# Substitutions in a nanobody directed at a viral cyclin-domain protein

## The starting design

The design is a 126-residue nanobody, modelled against a cyclin N-terminal domain-containing protein from a viral metagenome. Every structure here is computed, and every outcome reflects a prediction about the interface rather than a measured affinity.

Target sequence: MAYSSVTKFIDYINSISVNEKIIINASNSRVKSLICMHKPQISINDYLRRIFKSEIIDVQNYDAIILHTVNLLHYLKTKGIYLNPYSSHRILSTLIMLSSKIIEEYPHSNWYWSLLCGVSLQDINIMERSMMHLLEHNLHIVISQKQALNIYKSIY

Starting nanobody: QVQLQESGGGLVQAGGSLRLSCAASERLDNVLLMGWFRQGPGKEREFAAAIQVYGPRTYYADSVKGRFTISRDNDKNTVYLQMNSLKPDDTAVYYCAALVPPKSDSPDEPEDYNYWGQGTQVTVSS

Backbone model:
């Protein structure tokens, strides 16, 4: 049941990711921390499965965290920030981490997220700070009801 | 369920070396750290070393830094502890452990480790 939601989320992520040609404004230092120098060896599909299988997120919160993450991702798209093979791992893990901090009663620390994400604690903290700036320090971004329904239908 | 099996313990003279192995029965999908703890005679179980499953980080107790090296073979689901320059104080039962998302922020707390091996004896003679 919970894995059905994760599978649909992964399918959605693949449907919106751009090809290898990077369009992100790499001169923006806040975007730079969210881009890998090399393609990660783990696929984004397996990376997302790792995050959800890890139990760092309570299963009861999967749907809420997924929908919140997609809302933030849509906001980033309006700012010209897209997923590609070099950005998807860091962008998605950071958005999921931030969504978990909003939604979970007892969210896990950045130290545990750094272990799961395969980056240093310093990098997780920079990624978090950079993402908060890109989101204009607003984790309660509300998209239109029509957009929310369309996203829900594409996932569920 | 992950089951952990240690091997490689034994008797060695001071200054010598041993290599411990810890084999996991299955993939370690939700494990974030693999580690070694040890319990000497009449002592509490204490942290020795840990290695990150999804990255390069290693952690060492001060008492073993520079002498012990932890490593991992992902293809074999196996963690190794290379122990060099052994001292009589290193005599202990060495336990392999696996950490899943826990309640504390520290690699050295035994309470945070969810899976444990049965232990392997290391004896260092003078």
């Amino acid at each position: 049941m919970a894995y059905s939601s994760v599978t649909k989320f992964i399918d959605y992520i693949n449907s919106i990711s751009v090809n290898e040609k990077i369009i992100i404004n790499a001169s923006n230092s806040r975007v730079k921390s969210l881009i890998c120098m090399h393609k990660p060896q783990i696929s984004i599909n397996d990376y997302l499965r790792r995050i959800f299988k890890s139990e760092i997120i309570d299963v009861q919160n999967y749907d809420a965290i997924i929908l919140h993450t997609v809302n933030l991702l849509h906001y980033l798209k309006t700012k010209g920030i897209y997923l590609n093979p070099y950005s998807s791992h860091r962008i998605l893990s950071t958005l999921i981490m931030l969504s978990s901090k909003i939604i979970e009663e007892y969210p896990h620390s950045n130290w545990y997220w750094s272990l799961l994400c395969g980056v240093s604690l310093q990098d997780i903290n920079i990624m978090e700070r950079s993402m908060m700036h890109l989101l204009e320090h607003n984790l309660h971004i509300v998209i239109s009801q029509k957009q929310a329904l369309n996203i829900y239908k594409s996932i569920y | 369920q992950v089951q952990l099996q240690e091997s490689g313990g034994g008797l060695v003279q001071a200054g010598g070396s041993l290599r411990l192995s810890c084999a996991a029965s299955e993939r370690l999908d939700n494990v974030l750290l693999m580690g070694w703890f040890r319990q000497g005679p009449g002592k509490e179980r204490e942290f020795a070393a840990a290695i990150q499953v999804y990255g390069p980080r290693t952690y060492y107790a001060d008492s073993v830094k520079g002498r012990f090296t932890i490593s991992r073979d992902n293809d074999k689901n196996t963690v190794y502890l290379q122990m060099n320059s052994l001292k009589p104080d290193d005599t202990a039962v060495y336990y392999c452990a696996a950490l899943v998302p826990p309640k504390s922020d520290s690699p050295d707390e035994p309470e945070d480790y969810n899976y444990w091996g049965q232990g392997t004896q290391v004896t260092v003679s003078s």

Residues are numbered sequentially along each chain, with no antibody numbering scheme.

All three binding loops reach the target. In CDR1, Asp29 forms a salt bridge with target Lys53 and Asn30 rests against target Ser54. Leu32 and Leu33 meet Leu115 on a target helix, and Leu32 also reaches its neighbour Leu116. In CDR2, Gln52 and Arg57 hydrogen-bond to the target backbone around the end of that helix, while Tyr54 lies against target Arg50. CDR3 covers target Glu55, Ile56, His108, Ser109, Trp111 and Tyr112.

Each mutant is compared with the template, the best design so far, which at first is the starting nanobody.

## Mutant 1: S104L

Ser104 in CDR3 hydrogen-bonds through its backbone to target Tyr112. Leucine here is predicted to weaken binding, and no reliable pose emerges. Leucine could make the same backbone bond, so the trouble may be its bulk or its effect on the loop's shape.

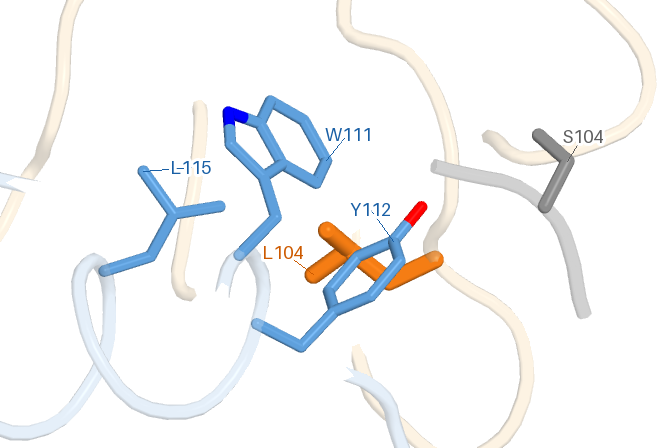
S104L, overlaid on the earlier design's pose near target Trp111, Tyr112 and Leu115, with the old side chain gray, the new one orange and target residues blue. Dashes in these pictures mark polar contacts in a single prediction; the text counts only contacts that most of the models share.

## Mutant 2: S106L

Ser106, also in CDR3, only grazes target Trp111 and Tyr112. With leucine, predicted affinity decreases. The nanobody cannot be placed with confidence, and the serine's faint contacts offer little explanation.

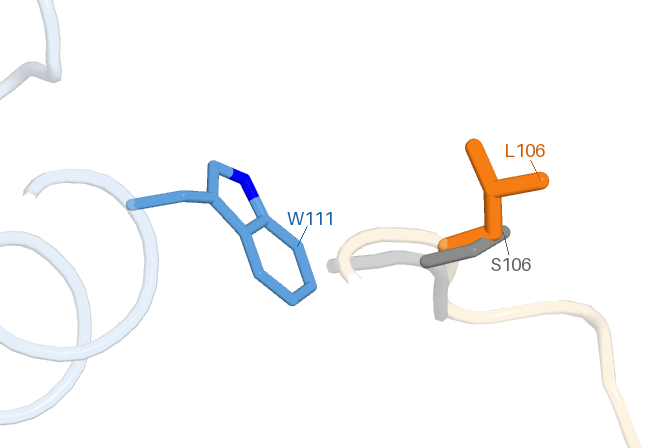
S106L beside target Trp111.

## Mutant 3: L33P

Leu33 in CDR1 packs against target Leu115. Proline is predicted to diminish binding and leaves the pose uncertain. It shortens the hydrophobic side chain and constrains the backbone, either of which could unsettle CDR1.

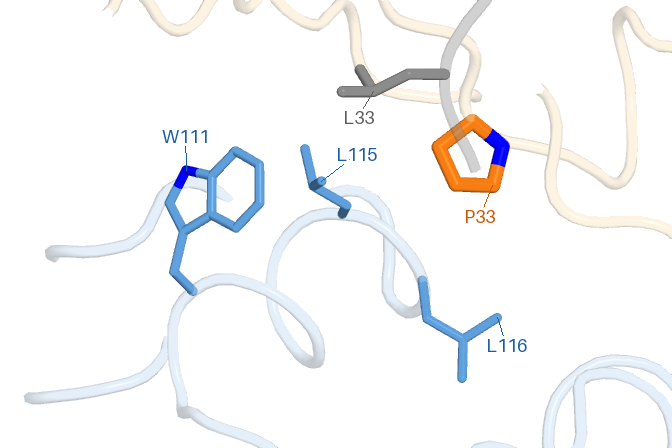
L33P with target Trp111, Leu115 and Leu116.

## Mutant 4: L32I

Leu32 in CDR1 lies against target Leu115 and Leu116. Predicted affinity decreases with isoleucine, and the model finds no dependable arrangement. The two side chains are isomers, which suggests that shape matters here as well as hydrophobicity.

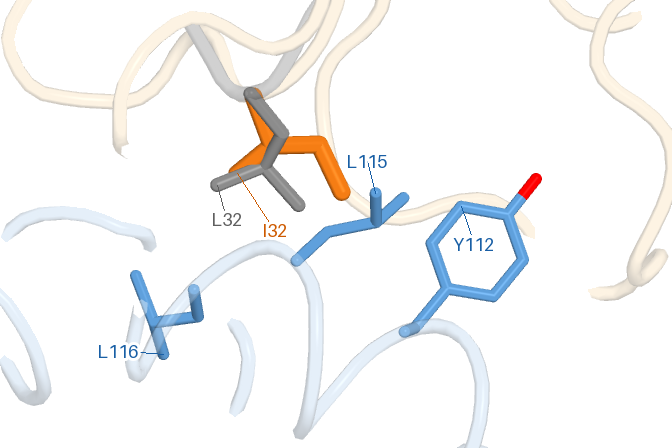
L32I with target Tyr112, Leu115 and Leu116.

## Mutant 5: N114K

The nanobody's Asn114, late in CDR3, has no persistent contact with the target. Lysine is predicted to strengthen binding, and this mutant becomes the template.

Lys114 also stays clear of the target, although Arg57 in CDR2 now packs against target Ser114 and Leu115. The effect is presumably indirect, perhaps through charge or loop conformation, but the contacts do not establish a cause.

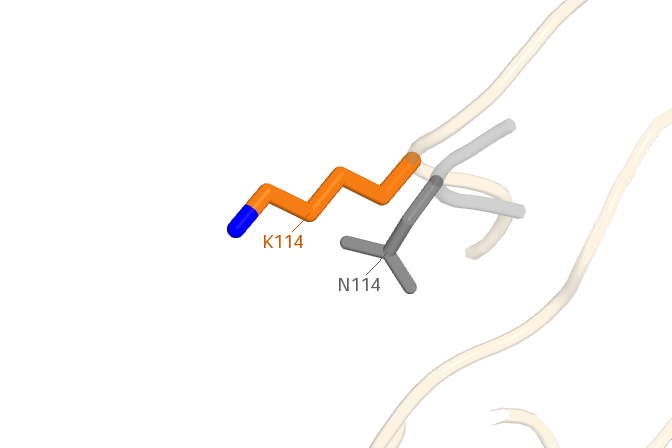
N114K, with no target residue near enough to be drawn.

## Mutant 6: N30L

In the template, Asn30 of CDR1 touches target Ser54 and Glu55 and hydrogen-bonds to the latter. Leucine is predicted to weaken binding sharply.

Leu30 rests on target Lys53 instead. Asp29 gains a salt bridge to that lysine and Leu33 reaches target Trp111, while Arg57 loses its packing on target Leu115. The likely cost is the hydrogen bond to Glu55, which a hydrocarbon side chain cannot supply.

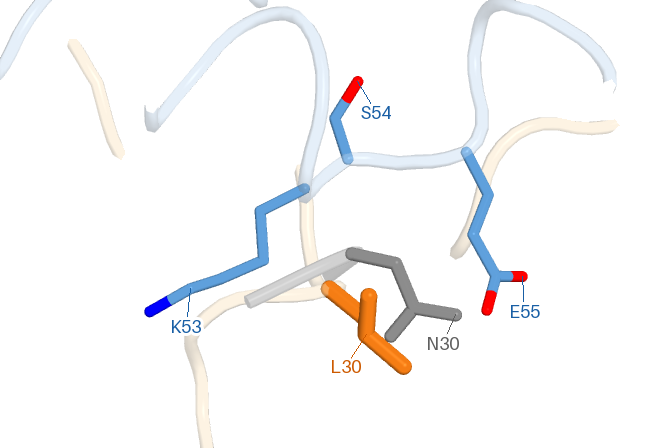
N30L with target Lys53, Ser54 and Glu55.

## Mutant 7: P102Y

Pro102 in CDR3 packs against target Tyr112. With tyrosine, predicted affinity increases greatly, and the template now carries N114K+P102Y.

Tyr102 makes a backbone hydrogen bond to target His108, and Leu33 gains contact with target Trp111. Removing the proline ring frees a backbone NH and relaxes the chain, which may let the loops settle more closely. No steady contact points to a role for the aromatic ring itself.

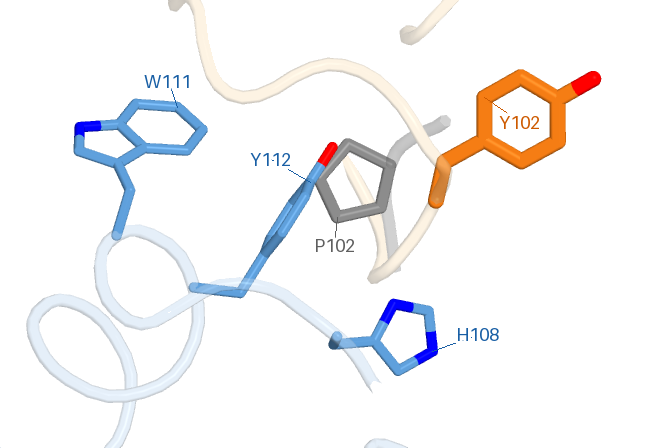
P102Y with target His108, Trp111 and Tyr112.

## Mutant 8: P101L

The adjacent Pro101 sits against target Ile56 and His108. Leucine is predicted to diminish binding by a wide margin.

Those contacts give way to backbone hydrogen bonds from Leu101 and Val100 to target Tyr112. Tyr59 and Tyr102 move onto target Trp111 as Leu33 leaves it, Leu99 loses target Tyr112, and the bond between Tyr102 and target His108 disappears. So broad a rearrangement suggests that this proline holds CDR3 in register.

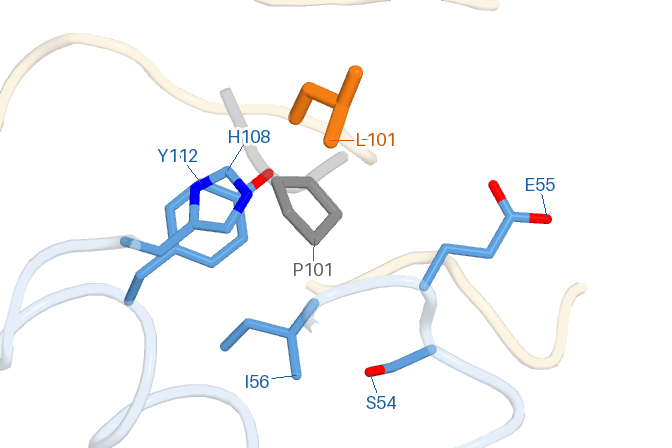
P101L with target Ser54, Glu55, Ile56, His108 and Tyr112.

## Mutant 9: L33P

Leu33 now touches both Trp111 and Leu115 of the target. On this template, proline brings a large decrease in predicted affinity and again no reliable pose. Its short ring probably cannot span the two residues that leucine covers.

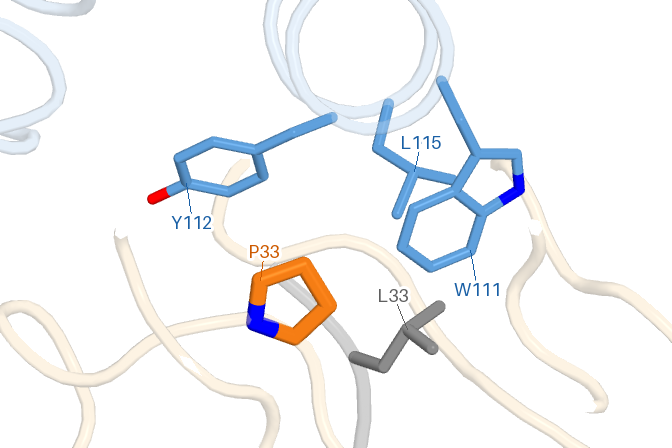
L33P with target Trp111, Tyr112 and Leu115.

## Mutant 10: L32Q

Leu32 at this stage contacts target Tyr112, Leu115 and Leu116. Glutamine is predicted to weaken binding severely, and the placement becomes uncertain. An amide pressed against this largely nonpolar patch would probably shed water without finding replacement hydrogen bonds.

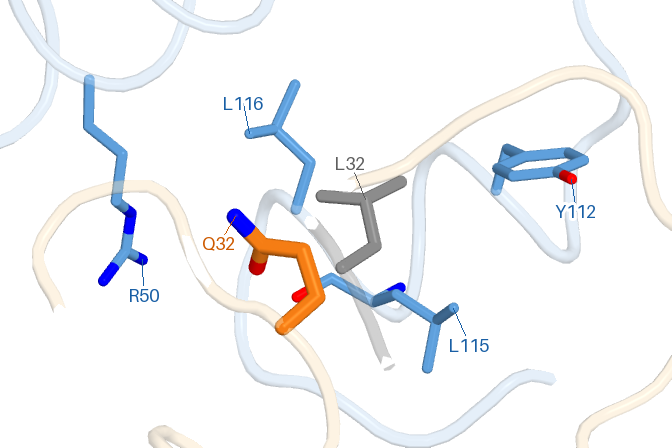
L32Q with target Arg50, Tyr112, Leu115 and Leu116.

## Mutant 11: L32N

Asparagine replaces the same leucine, which lies on target Tyr112, Leu115 and Leu116. Predicted affinity decreases steeply, with no convincing pose. Asparagine roughly shares leucine's branching, so the patch appears to need nonpolar chemistry as well as a suitable outline.

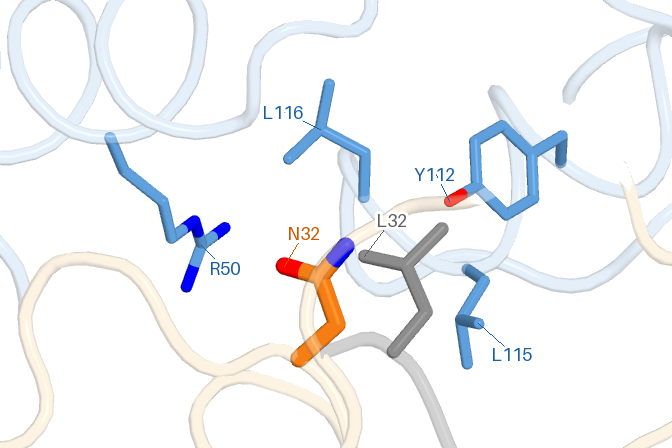
L32N with target Arg50, Tyr112, Leu115 and Leu116.

## Mutant 12: R57I

Arg57 in CDR2 packs against target Ser114 and Leu115 and hydrogen-bonds to Ser114 and the Val119 backbone. Isoleucine is predicted to boost binding, so R57I joins the template.

Ile57 rests on Ser120 in the target loop beyond the helix. Gln52 now touches target Gly118 and bonds to the backbone of Val119 in place of Leu115. Leu32 loses contact with target Tyr112, and Tyr102 loses its bond to target His108. A compact residue at 57 may give Gln52 room to take over the arginine's role at Val119.

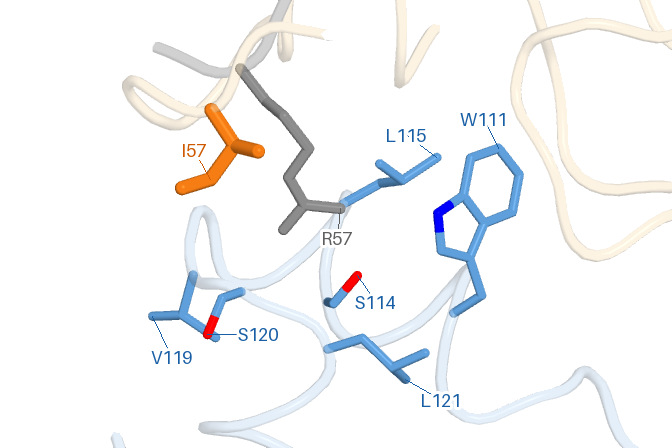
R57I with target Trp111, Ser114, Leu115, Val119, Ser120 and Leu121.

## Mutant 13: D112M

The nanobody's Asp112, in CDR3, just brushes the target's Tyr112. With methionine, predicted affinity decreases.

Met112 and Pro101 both gain packing on that tyrosine, and Asp105 gains a hydrogen bond to target Ser109. These added contacts do not explain the outcome. The aspartate may help support its own loop.

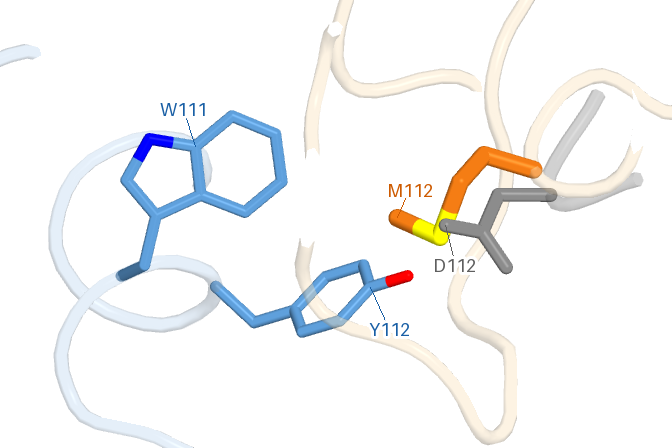
D112M with target Trp111 and Tyr112.

## Mutant 14: L33Y

Leu33 still bridges target Trp111 and Leu115. Tyrosine is predicted to diminish binding markedly and yields no trustworthy pose. Together with the proline results, this suggests a space fitted to a medium aliphatic side chain.

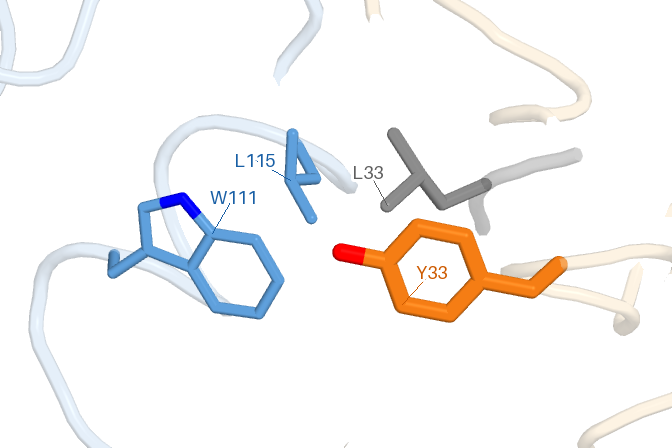
L33Y with target Trp111 and Leu115.

## Mutant 15: K103R

Lys103 in CDR3 makes only glancing contact with target Tyr112. Arginine leaves predicted affinity essentially unchanged, and the template stays as it is. Arg103 is just as peripheral and keeps the positive charge, which probably explains the tolerance.

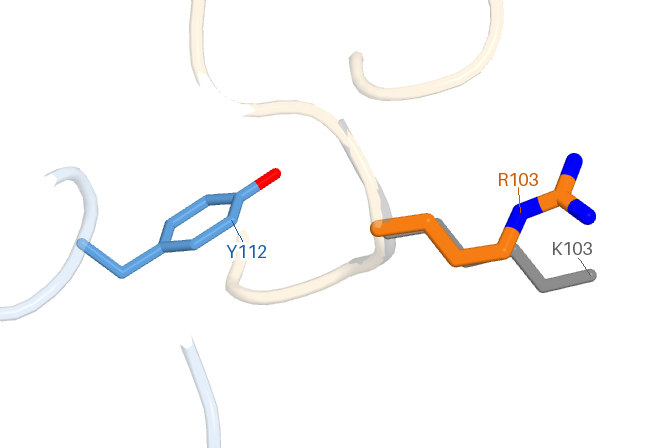
K103R beside target Tyr112.

## Mutant 16: D29H

Asp29 in CDR1 lies against target Lys53. Predicted binding is about the same with histidine, so the substitution is not kept. His29 touches the same lysine, suggesting that a negative charge is not essential at this edge.

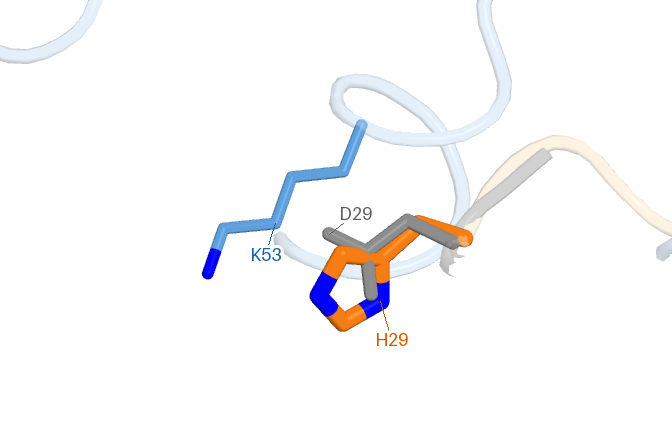
D29H beside target Lys53.

## Mutant 17: I57L

Ile57 packs against target Ser120. Leucine is predicted to weaken binding.

Leu57 keeps that contact, while Pro101 gains target Tyr112 and Asp105 bonds to target Ser109. The contacts reveal no clear cause, though isoleucine's branching next to the backbone may suit this part of CDR2 better.

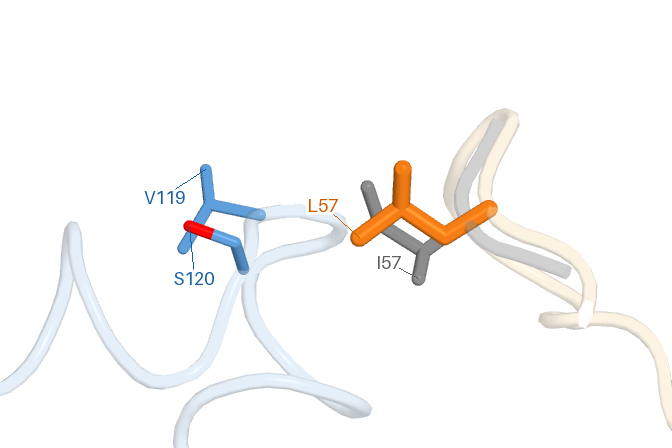
I57L with target Val119 and Ser120.

## Mutant 18: L32I

In the current template, Leu32 rests on target Leu115 and Leu116. With isoleucine, predicted affinity decreases, as it does in the starting design.

This time the pose is defined: Ile32 touches target Tyr112 and Leu115 but misses Leu116. Packing is also lost between Asp29 and target Lys53, Asn30 and target Glu55, and Pro101 and target His108. The altered branching seems to shift the nanobody enough to loosen neighbouring contacts.

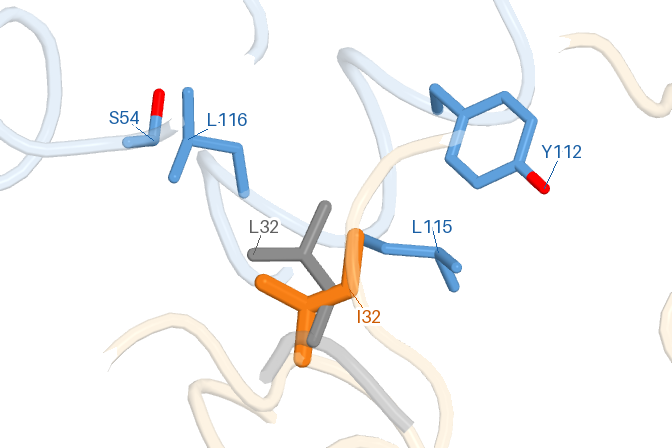
L32I with target Ser54, Tyr112, Leu115 and Leu116.

## The final design

The best design is mutant 12, which carries R57I+P102Y+N114K. Its interface is modelled with confidence, and its predicted affinity is far higher than that of the starting nanobody.

Final nanobody: QVQLQESGGGLVQAGGSLRLSCAASERLDNVLLMGWFRQGPGKEREFAAAIQVYGPITYYADSVKGRFTISRDNDKNTVYLQMNSLKPDDTAVYYCAALVPYKSDSPDEPEDYKYWGQGTQVTVSS

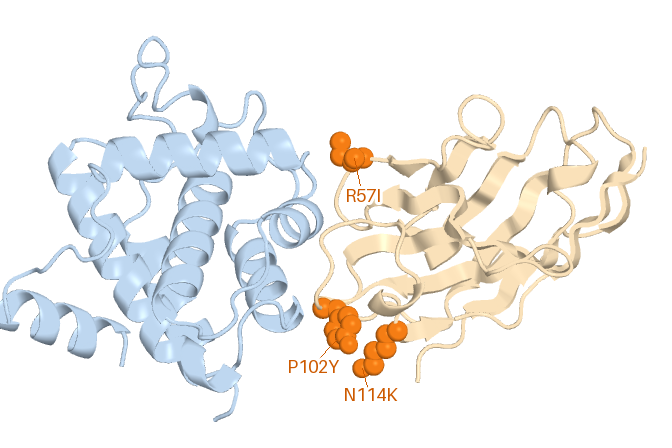
The final complex, with the target pale blue, the nanobody pale orange and the side chains that differ from the start shown as orange spheres.

## What this target wants from a binder

The predictions favor close hydrophobic packing on the target helix bearing Trp111, Tyr112, Leu115 and Leu116. Leucine is preferred at nanobody positions 32 and 33, with Leu99, Asp105 and Pro107 adding cover over target Trp111.

Around that core, the models favor Asn30 for its hydrogen bond to target Glu55 and Pro101 against target Ile56 and His108. Tyrosine outperforms proline at 102 and, like Ser104, ends up bonding to target Tyr112 through its backbone. In CDR2, isoleucine is the preferred residue at 57, beside Gln52, whose amide bonds to the target backbone. Lysine is favored at nanobody position 114 despite making no steady contact, while positions 29 and 103 tolerate the alternatives tried.

The predictions argue against amides or isoleucine at 32, proline or tyrosine at 33, leucine at 30, 101, 104 or 106, and methionine at 112. Extra hydrophobic bulk or additional contacts do not by themselves raise predicted affinity for this target.